The surface covered by this nanobody combined a patch of β-strands, rich in methionine and aromatic side chains, with a loop presenting tyrosine, phenylalanine and glutamate. It belonged to an almond (Prunus dulcis) protein annotated as a predicted coiled-coil protein. All structures and binding outcomes described here were computed, not measured.

Target sequence: MAEHKVQNKYHARDLDPSKLPKGRKPKNQQKKVCMMLPMSICCNTCGNYISEGTKFNSRKEDAAGENYFGEQILRFYFKCTKCSVELVMKTDLQNSDYVVEAGARRNFEP

Starting nanobody: QVQLQESGGGLVQAGGSLRLSCAASEHISSLYRMGWFRQAPGKEREFVAAINWSDGSTYYADSVKGRFTISRDNAKRTQYLQMSSLKPEDTAVYYCAAALKTPKYYPGLYKIYWGQGTQVTVSS

Predicted starting complex, target first:
Amino acid sequence: MAEHKVQNKYHARDLDPSKLPKGRKPKNQQKKVCMMLPMSICCNTCGNYISEGTKFNSRKEDAAGENYFGEQILRFYFKCTKCSVELVMKTDLQNSDYVVEAGARRNFEP
Amino acid sequence: QVQLQESGGGLVQAGGSLRLSCAASEHISSLYRMGWFRQAPGKEREFVAAINWSDGSTYYADSVKGRFTISRDNAKRTQYLQMSSLKPEDTAVYYCAAALKTPKYYPGLYKIYWGQGTQVTVSS
Repeated sequence: MAEHKVQNKYHARDLDPSKLPKGRKPKNQQKKVCMMLPMSICCNTCGNYISEGTKFNSRKEDAAGENYFGEQILRFYFKCTKCSVELVMKTDLQNSDYVVEAGARRNFEP
Repeated sequence: QVQLQESGGGLVQAGGSLRLSCAASEHISSLYRMGWFRQAPGKEREFVAAINWSDGSTYYADSVKGRFTISRDNAKRTQYLQMSSLKPEDTAVYYCAAALKTPKYYPGLYKIYWGQGTQVTVSS
């Protein structure tokens, strides 16, 4: 969906860094990617269960100052499929996995 | 099944050199990157060096830049770590690591396999 809002130059939120997620980059430095959910999760806000293997669109950024095996750690922002609250995952290269960083909890399967 | 065979560890005096080797087992068609980590007693495992398998691009931890050189031989599926100007703080168990490609929809994620480790001891 194309954006025509000019809200990004009205910067009341940008003037107070304490109100921004730590290390979060502006949208123009994030890239859209399509990915599959590597584990089942449960949304902390609405309880929605989101299954392993669900395709979703996310916005990807490099995690500042983090590096492993010559590879930059990545952070992904996406939305709960039911309530649209923001969810955050990050690569955990040491364990060959992703970790849920915010908005949801990993749901361990039977 | 991926198996890693490390060799070349040992005891060396400060200022000396040592060459580590690590061969990956047969038929690794999805190999993306190989490298080395190390772990000294009482410390966390830390990254040392890596080499991208396709184009040979190299990456080094700041603590070893200019002293260690990583290289590879694609045909033998073997990587090498030439360690020079060794210091007592380089003493550690050195682990070979191999990263394999993951499927398309898992950006930034790689399956990492580990060797058993080889001891490097640098005496003062």

Residues are numbered sequentially along each chain, without an antibody numbering scheme. In the starting model, binder Arg33, Phe37, Phe47, Ala50, Ala97 and Ala99 surrounded target Phe69, while binder Tyr32 and Arg33 engaged target Glu71. The binder's CDR3 loop lay across the strands, hydrogen-bonding through its backbone to target Met36, Ser96 and Tyr98. Each design was made by mutating the best one so far, called the incumbent.

## Design 1: positions 33 and 107

Mutating arginine 33 to histidine and proline 107 to phenylalanine greatly reduced predicted binding. In CDR1, Arg33 had formed a salt bridge with target Glu71 and hydrogen bonds to the backbone of Phe69 and Gly70. Binder Pro107 had rested against target Met35 and Phe76. The mutant could not be placed reliably, and neither mutation could be blamed separately.

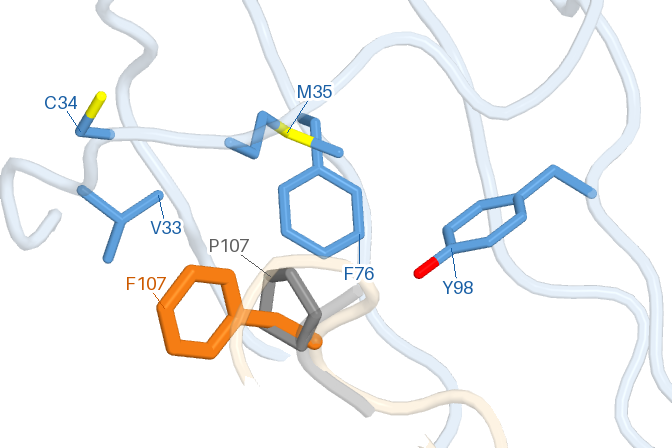
Proline 107 (gray) to phenylalanine (orange), with target residues including Met35, Phe76 and Tyr98 in blue. Each close-up shows one of several predicted models, with close polar atoms joined by dashes; the discussion ignores those that don't recur across predictions.

## Design 2: position 109

Leucine 109 to valine left predicted binding essentially unchanged. Like leucine, the smaller CDR3 side chain lay against target Ser96, Asp97 and Tyr98. It also met target Thr91, while binder Ile112 lost contact with target Tyr68. Either aliphatic residue apparently suited the site, and the incumbent was kept.

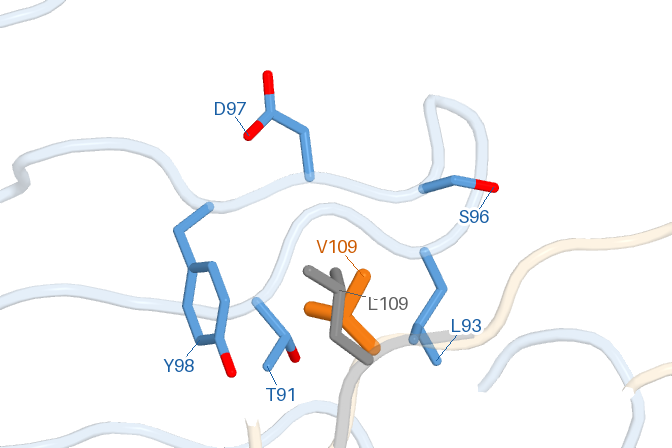
Leucine 109 to valine, beside target Thr91, Ser96, Asp97 and Tyr98.

## Design 3: positions 32 and 99

Tyrosine 32 to isoleucine with alanine 99 to isoleucine was predicted to be tolerated, without gain. Lacking a hydroxyl, binder Ile32 gave up the hydrogen bond to target Glu71, while Ile99 kept alanine's contact with target Phe69. Binder Arg33 traded its hydrogen bond to target Gly70 for packing. The effects may have been small or may have cancelled, and neither mutation was retained.

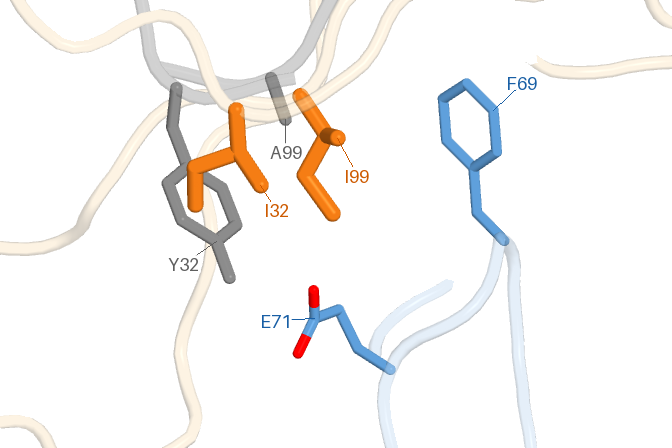
Tyrosine 32 and alanine 99 each changed to isoleucine, near target Phe69 and Glu71.

## Design 4: position 35

Glycine 35 to lysine improved predicted binding. The CDR1 glycine had scarcely reached target Phe69, whereas lysine hydrogen-bonded to that residue's backbone and formed a salt bridge with target Glu71. Binder Arg45 and Trp114 also closed against Phe69, although binder Arg33 let go of it and Tyr32 lost its bond to Glu71. Placing a positive charge by the acidic side chain plausibly outweighed those losses. This design became the incumbent.

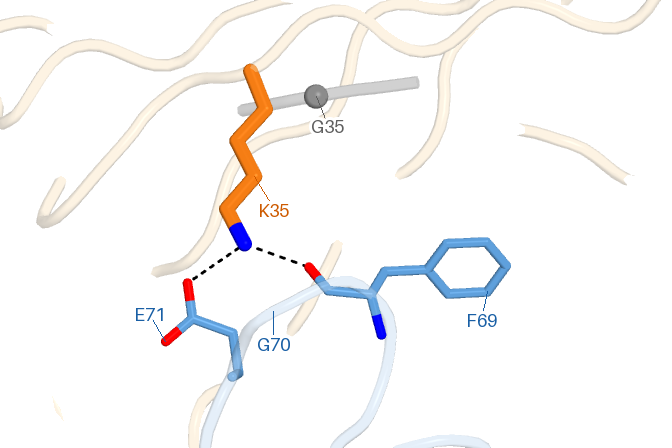
Glycine 35 to lysine, with target Phe69, Gly70 and Glu71.

## Design 5: positions 33, 106 and 107

A design combining arginine 33 to histidine, tyrosine 106 to phenylalanine and proline 107 to phenylalanine was expected to be a much weaker binder. No trustworthy complex emerged. Binder Tyr106 had contacted target Met36, Pro38 and Tyr98, but the other mutations had already sufficed for such a result in design 1. Losing arginine's salt bridge, crowding the proline site, or both probably mattered again.

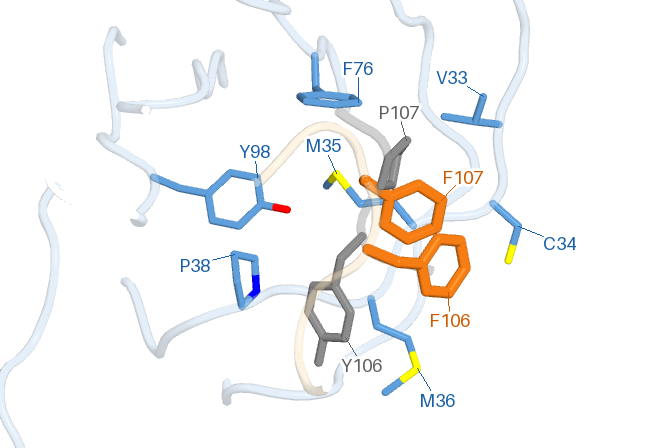
Tyrosine 106 and proline 107 each changed to phenylalanine, among target Met35, Met36, Pro38, Phe76 and Tyr98.

## Design 6: positions 110 and 112

Tyrosine 110 to phenylalanine with isoleucine 112 to tryptophan was predicted to be severely damaging. Either ring at binder position 110 only grazed the target. Ile112 had packed against target Tyr68, but tryptophan lay against Glu71 instead, and binder Tyr106 lost its packing with target Tyr98. The indole may have been too bulky, although it was not tested alone.

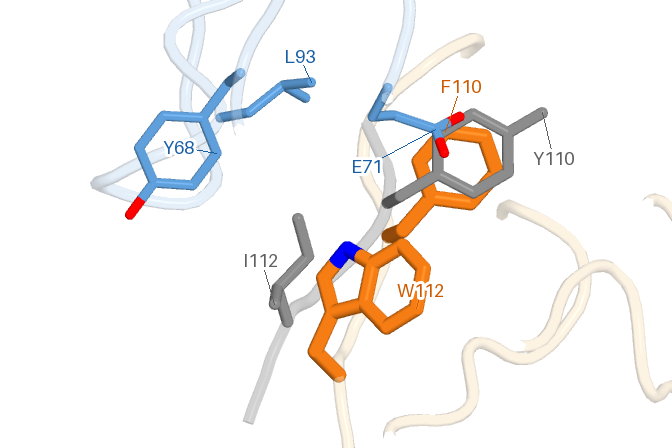
Tyrosine 110 to phenylalanine and isoleucine 112 to tryptophan, near target Tyr68, Glu71 and Leu93.

## Design 7: positions 35, 101 and 106

With lysine 35 to glycine, lysine 101 to methionine and tyrosine 106 to threonine, predicted binding was sharply reduced. The binder shifted, losing the Lys35 salt bridge but recovering earlier bonds from Tyr32 and Arg33. Position 101 made no consistent contact in either form. Threonine could not cover target Met36, Pro38 and Tyr98 as the tyrosine ring had, a likely contributor to the decline.

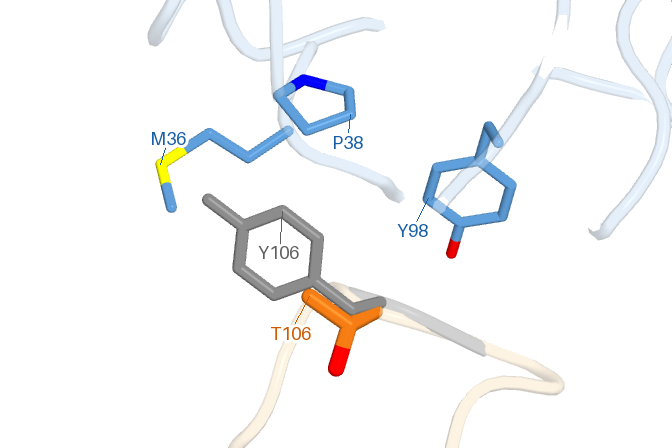
Tyrosine 106 to threonine, with target Met36, Pro38 and Tyr98.

## Design 8: position 109

Leucine 109 to tryptophan was predicted to be highly damaging. Leucine had fitted against target Ser96, Asp97 and Tyr98, whereas the mutant found no dependable binding arrangement. Since valine had been tolerated, a limit on side-chain size was the simplest inference.

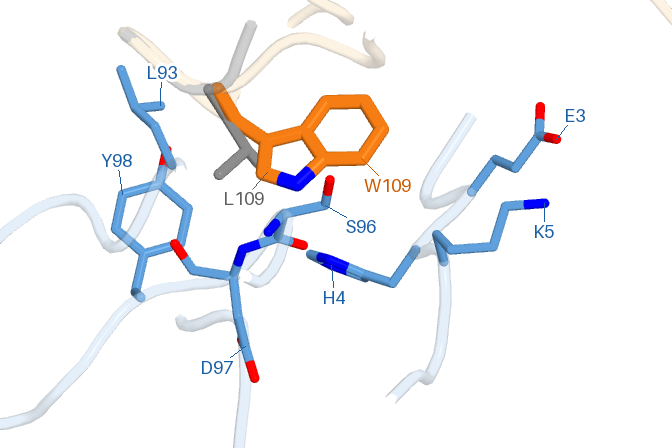
Leucine 109 to tryptophan, beside target Leu93, Ser96, Asp97 and Tyr98.

## Design 9: positions 99 and 112

Alanine 99 to leucine with isoleucine 112 to leucine was predicted to be advantageous. The binder settled into a new position, with Leu99 against target Glu71, as alanine had been. Leu112 kept the contact with target Tyr68 and added Phe69. Fuller hydrophobic packing around the aromatic loop probably helped, though the credit could not be divided. Both leucines joined Lys35 in the incumbent.

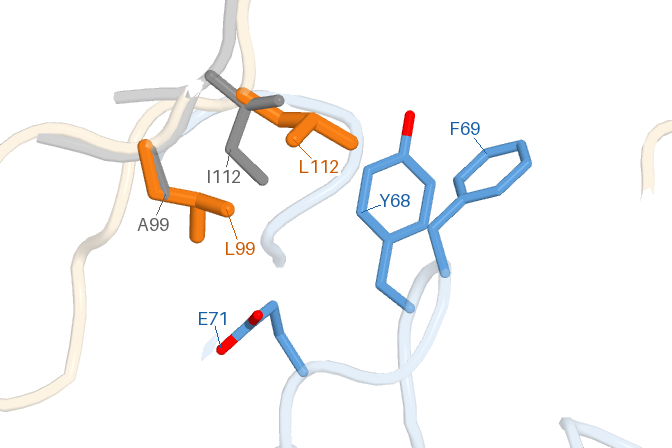
Alanine 99 and isoleucine 112 each changed to leucine, near target Tyr68, Phe69 and Glu71, with the old binder superimposed on the new pose.

## Design 10: positions 59, 106 and 109

Tyrosine 59 to lysine, tyrosine 106 to methionine and leucine 109 to arginine together greatly reduced predicted binding. Position 59, in CDR2, made no lasting contact before or after. Met106 exchanged target Met36 for Met35, Phe76 and Met89, while Arg109 lost leucine's contact with target Asp97. As the binder moved, its Tyr105 lost packing with target Cys34 and Met35 and a hydrogen bond to Lys55. Methionine's wider reach evidently did not compensate.

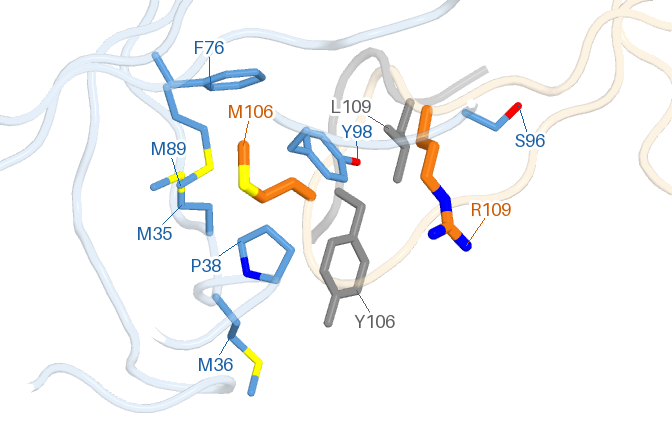
Tyrosine 106 to methionine and leucine 109 to arginine, among target Met35, Pro38, Phe76, Met89 and Tyr98.

## Design 11: positions 105 and 110

After tyrosine 105 to phenylalanine and tyrosine 110 to glutamate, the nanobody was expected to be a far weaker binder. Phe105 preserved the packing and the backbone bond to target Met36, but not the hydrogen bond to target Lys55. Glu110 merely brushed target Leu93, and in the shifted complex binder Tyr106 no longer packed against target Tyr98. These modest changes did not fully explain the drop, though repulsion between binder Glu110 and target Glu71 may have contributed.

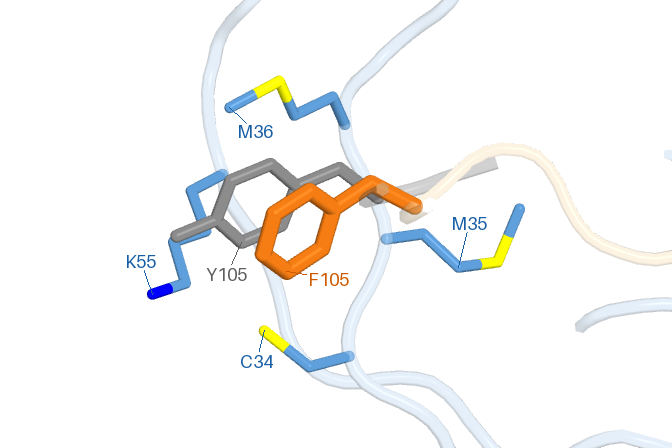
Tyrosine 105 to phenylalanine, with target Cys34, Met35, Met36 and Lys55.

## Design 12: positions 107 and 109

Proline 107 to alanine with leucine 109 to arginine was predicted to be very damaging. Alanine retained most of proline's contacts, but arginine made only glancing contact with target Tyr98. The binder shifted, and although its Tyr110 found new partners, Tyr105 lost its hydrogen bonds to target Met36 and Lys55. Proline's rigidity and leucine's packing may both have helped align CDR3 with the strands.

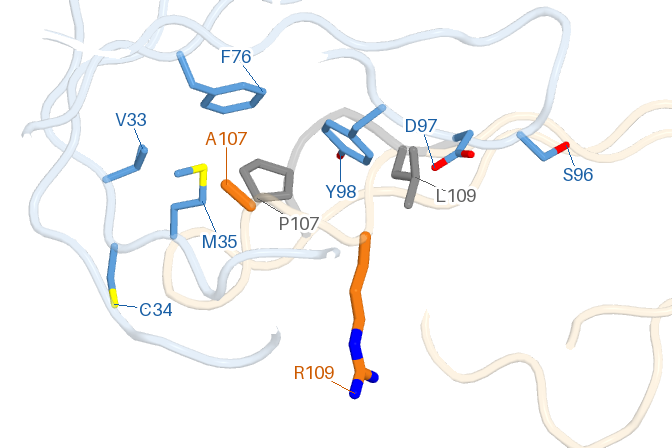
Proline 107 to alanine and leucine 109 to arginine, near target Met35, Phe76, Asp97 and Tyr98.

## Design 13: positions 105, 107 and 109

Combining tyrosine 105 to phenylalanine, proline 107 to valine and leucine 109 to threonine reduced predicted binding steeply. In the displaced binder, Phe105 held only target Met36, Val107 hardly met the surface, and Thr109 engaged only target Tyr98. The backbone bonds from binder positions 106 and 107 to Tyr98 also disappeared, suggesting that the whole segment had loosened.

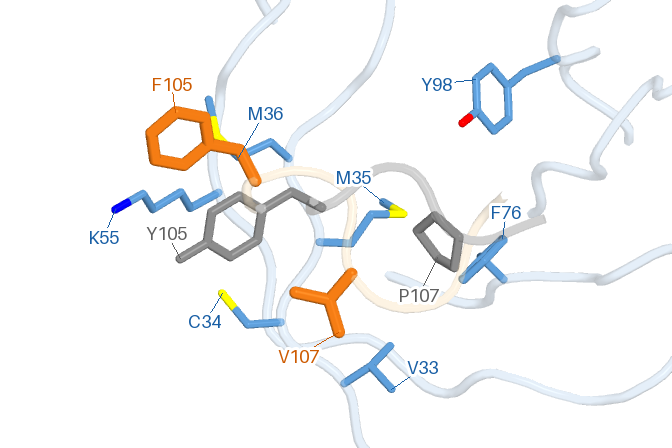
Tyrosine 105 to phenylalanine and proline 107 to valine, among target Cys34, Met36, Phe76 and Tyr98.

## Design 14: positions 35, 99 and 109

The design carrying lysine 35 to histidine, leucine 99 to methionine and leucine 109 to methionine was expected to be a much weaker binder. Histidine, shorter and mostly neutral, lost lysine's bonds to target Phe69 and Glu71, and Met99 scarcely reached Glu71. The binder moved, and its Leu112 left target Tyr68 and Phe69. Because Met109 kept leucine's contacts, the damage seemed to lie around the target loop.

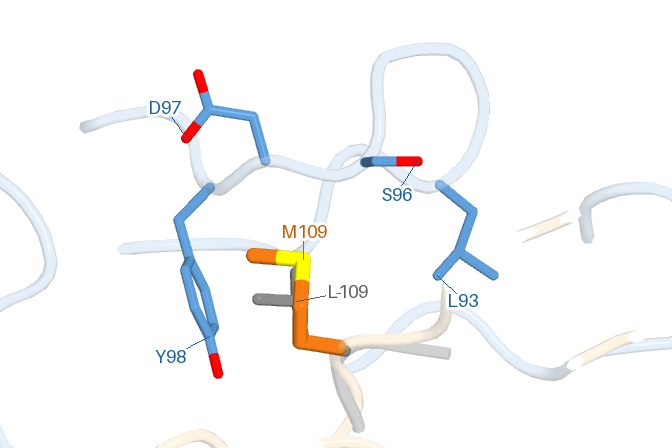
Leucine 109 to methionine, beside target Leu93, Ser96, Asp97 and Tyr98.

## Design 15: positions 35, 59 and 110

The design carrying lysine 35 to glycine, tyrosine 59 to threonine and tyrosine 110 to histidine was expected to be a stronger binder. Where Tyr110 had skimmed the surface, His110 packed against target Leu93 and made a backbone hydrogen bond to target Ser96. Thr59 only grazed target Gly70. The Lys35 salt bridge vanished, but the repositioned binder regained hydrogen bonds from Tyr32 to target Glu71 and from Arg33 to target Phe69.

The same bonds had returned in design 7, so the value of Gly35 apparently depended on the accompanying mutations. All three changes entered the incumbent, with none individually credited.

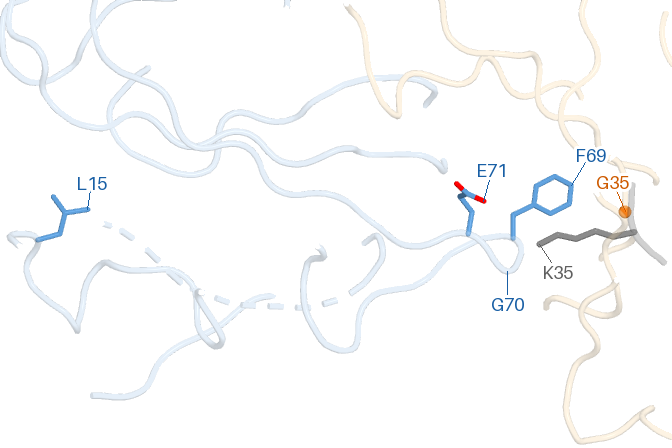
Lysine 35 to glycine, with target Phe69, Gly70 and Glu71.

## Design 16: positions 110 and 112

Histidine 110 to tyrosine with leucine 112 to isoleucine reduced predicted binding. Tyrosine kept histidine's contacts and added a hydrogen bond to target Glu71. Isoleucine, however, lost leucine's packing against target Phe69 and Gln94 and its backbone bond to Ser96. This pointed to side-chain branching at binder position 112, consistent with design 9, though neither comparison isolated it.

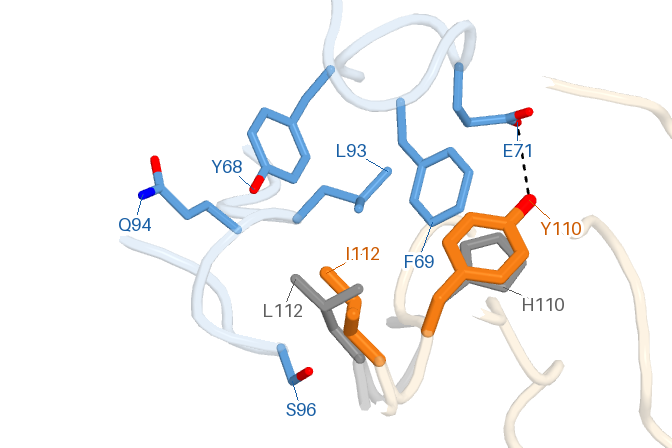
Histidine 110 to tyrosine and leucine 112 to isoleucine, near target Phe69, Glu71, Gln94 and Ser96.

## Design 17: positions 35 and 106

Glycine 35 to aspartate with tyrosine 106 to lysine was predicted to be severely damaging. Asp35 found no stable partner and may have been repelled by target Glu71. Lys106 made a backbone bond to target Tyr98 but lost the ring's packing with Met36 and Pro38. The binder also shifted, breaking the bonds from its Tyr32 to target Glu71 and its Arg33 to target Phe69.

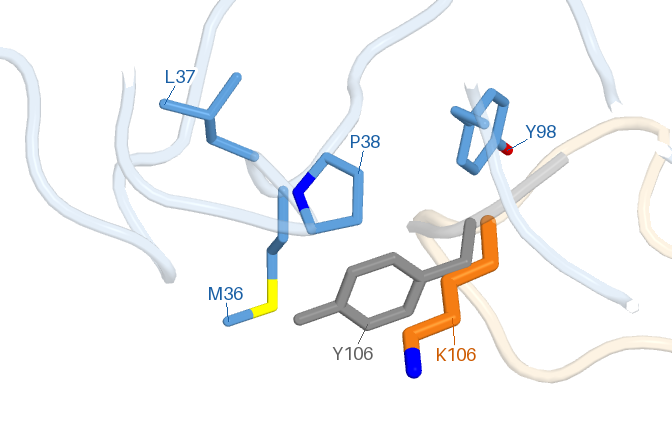
Tyrosine 106 to lysine, with target Met36, Leu37, Pro38 and Tyr98.

## What the predictions favored

Design 15 was the best overall, with predicted binding greatly improved over the start. Its net mutations were tyrosine 59 to threonine, alanine 99 to leucine, tyrosine 110 to histidine and isoleucine 112 to leucine.

Final nanobody: QVQLQESGGGLVQAGGSLRLSCAASEHISSLYRMGWFRQAPGKEREFVAAINWSDGSTTYADSVKGRFTISRDNAKRTQYLQMSSLKPEDTAVYYCAALLKTPKYYPGLHKLYWGQGTQVTVSS

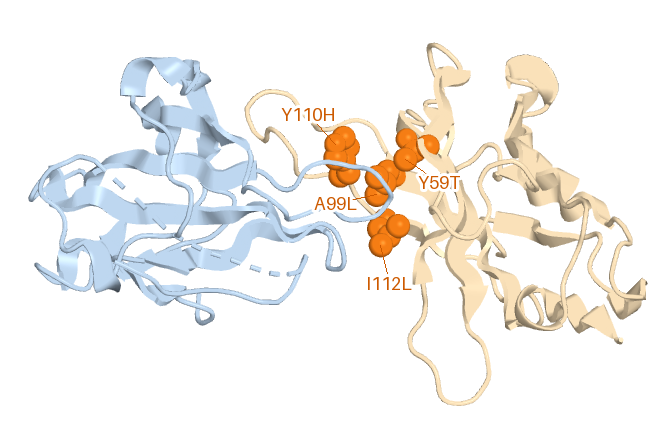
The final complex, with the target pale blue, the binder pale orange and side chains differing from the start as orange spheres.

At the target loop, the predictions favored a hydrophobic enclosure for Phe69, built from binder Phe37, Phe47, Ala50, Ala97, Leu99 and Leu112. They also favored a positive charge and a hydrogen-bond donor beside target Glu71, supplied by binder Arg33 and Tyr32. Lysine at binder position 35 offered another route to that glutamate, but was dispensable.

Across the strands, they favored binder tyrosines at 105 and 106, proline at 107 and a compact aliphatic residue, leucine or valine, at 109. With binder His110 against target Leu93, the CDR3 backbone bonded to target Met36, Ser96 and Tyr98.

The clearest thing to avoid was tryptophan at binder position 109, which was predicted to be damaging by itself. The predictions also disfavored designs that replaced Arg33 or residues 105 to 107, or that carried arginine at 109, tryptophan at 112, or acidic residues at 35 or 110, although these mutations were seen only in combinations.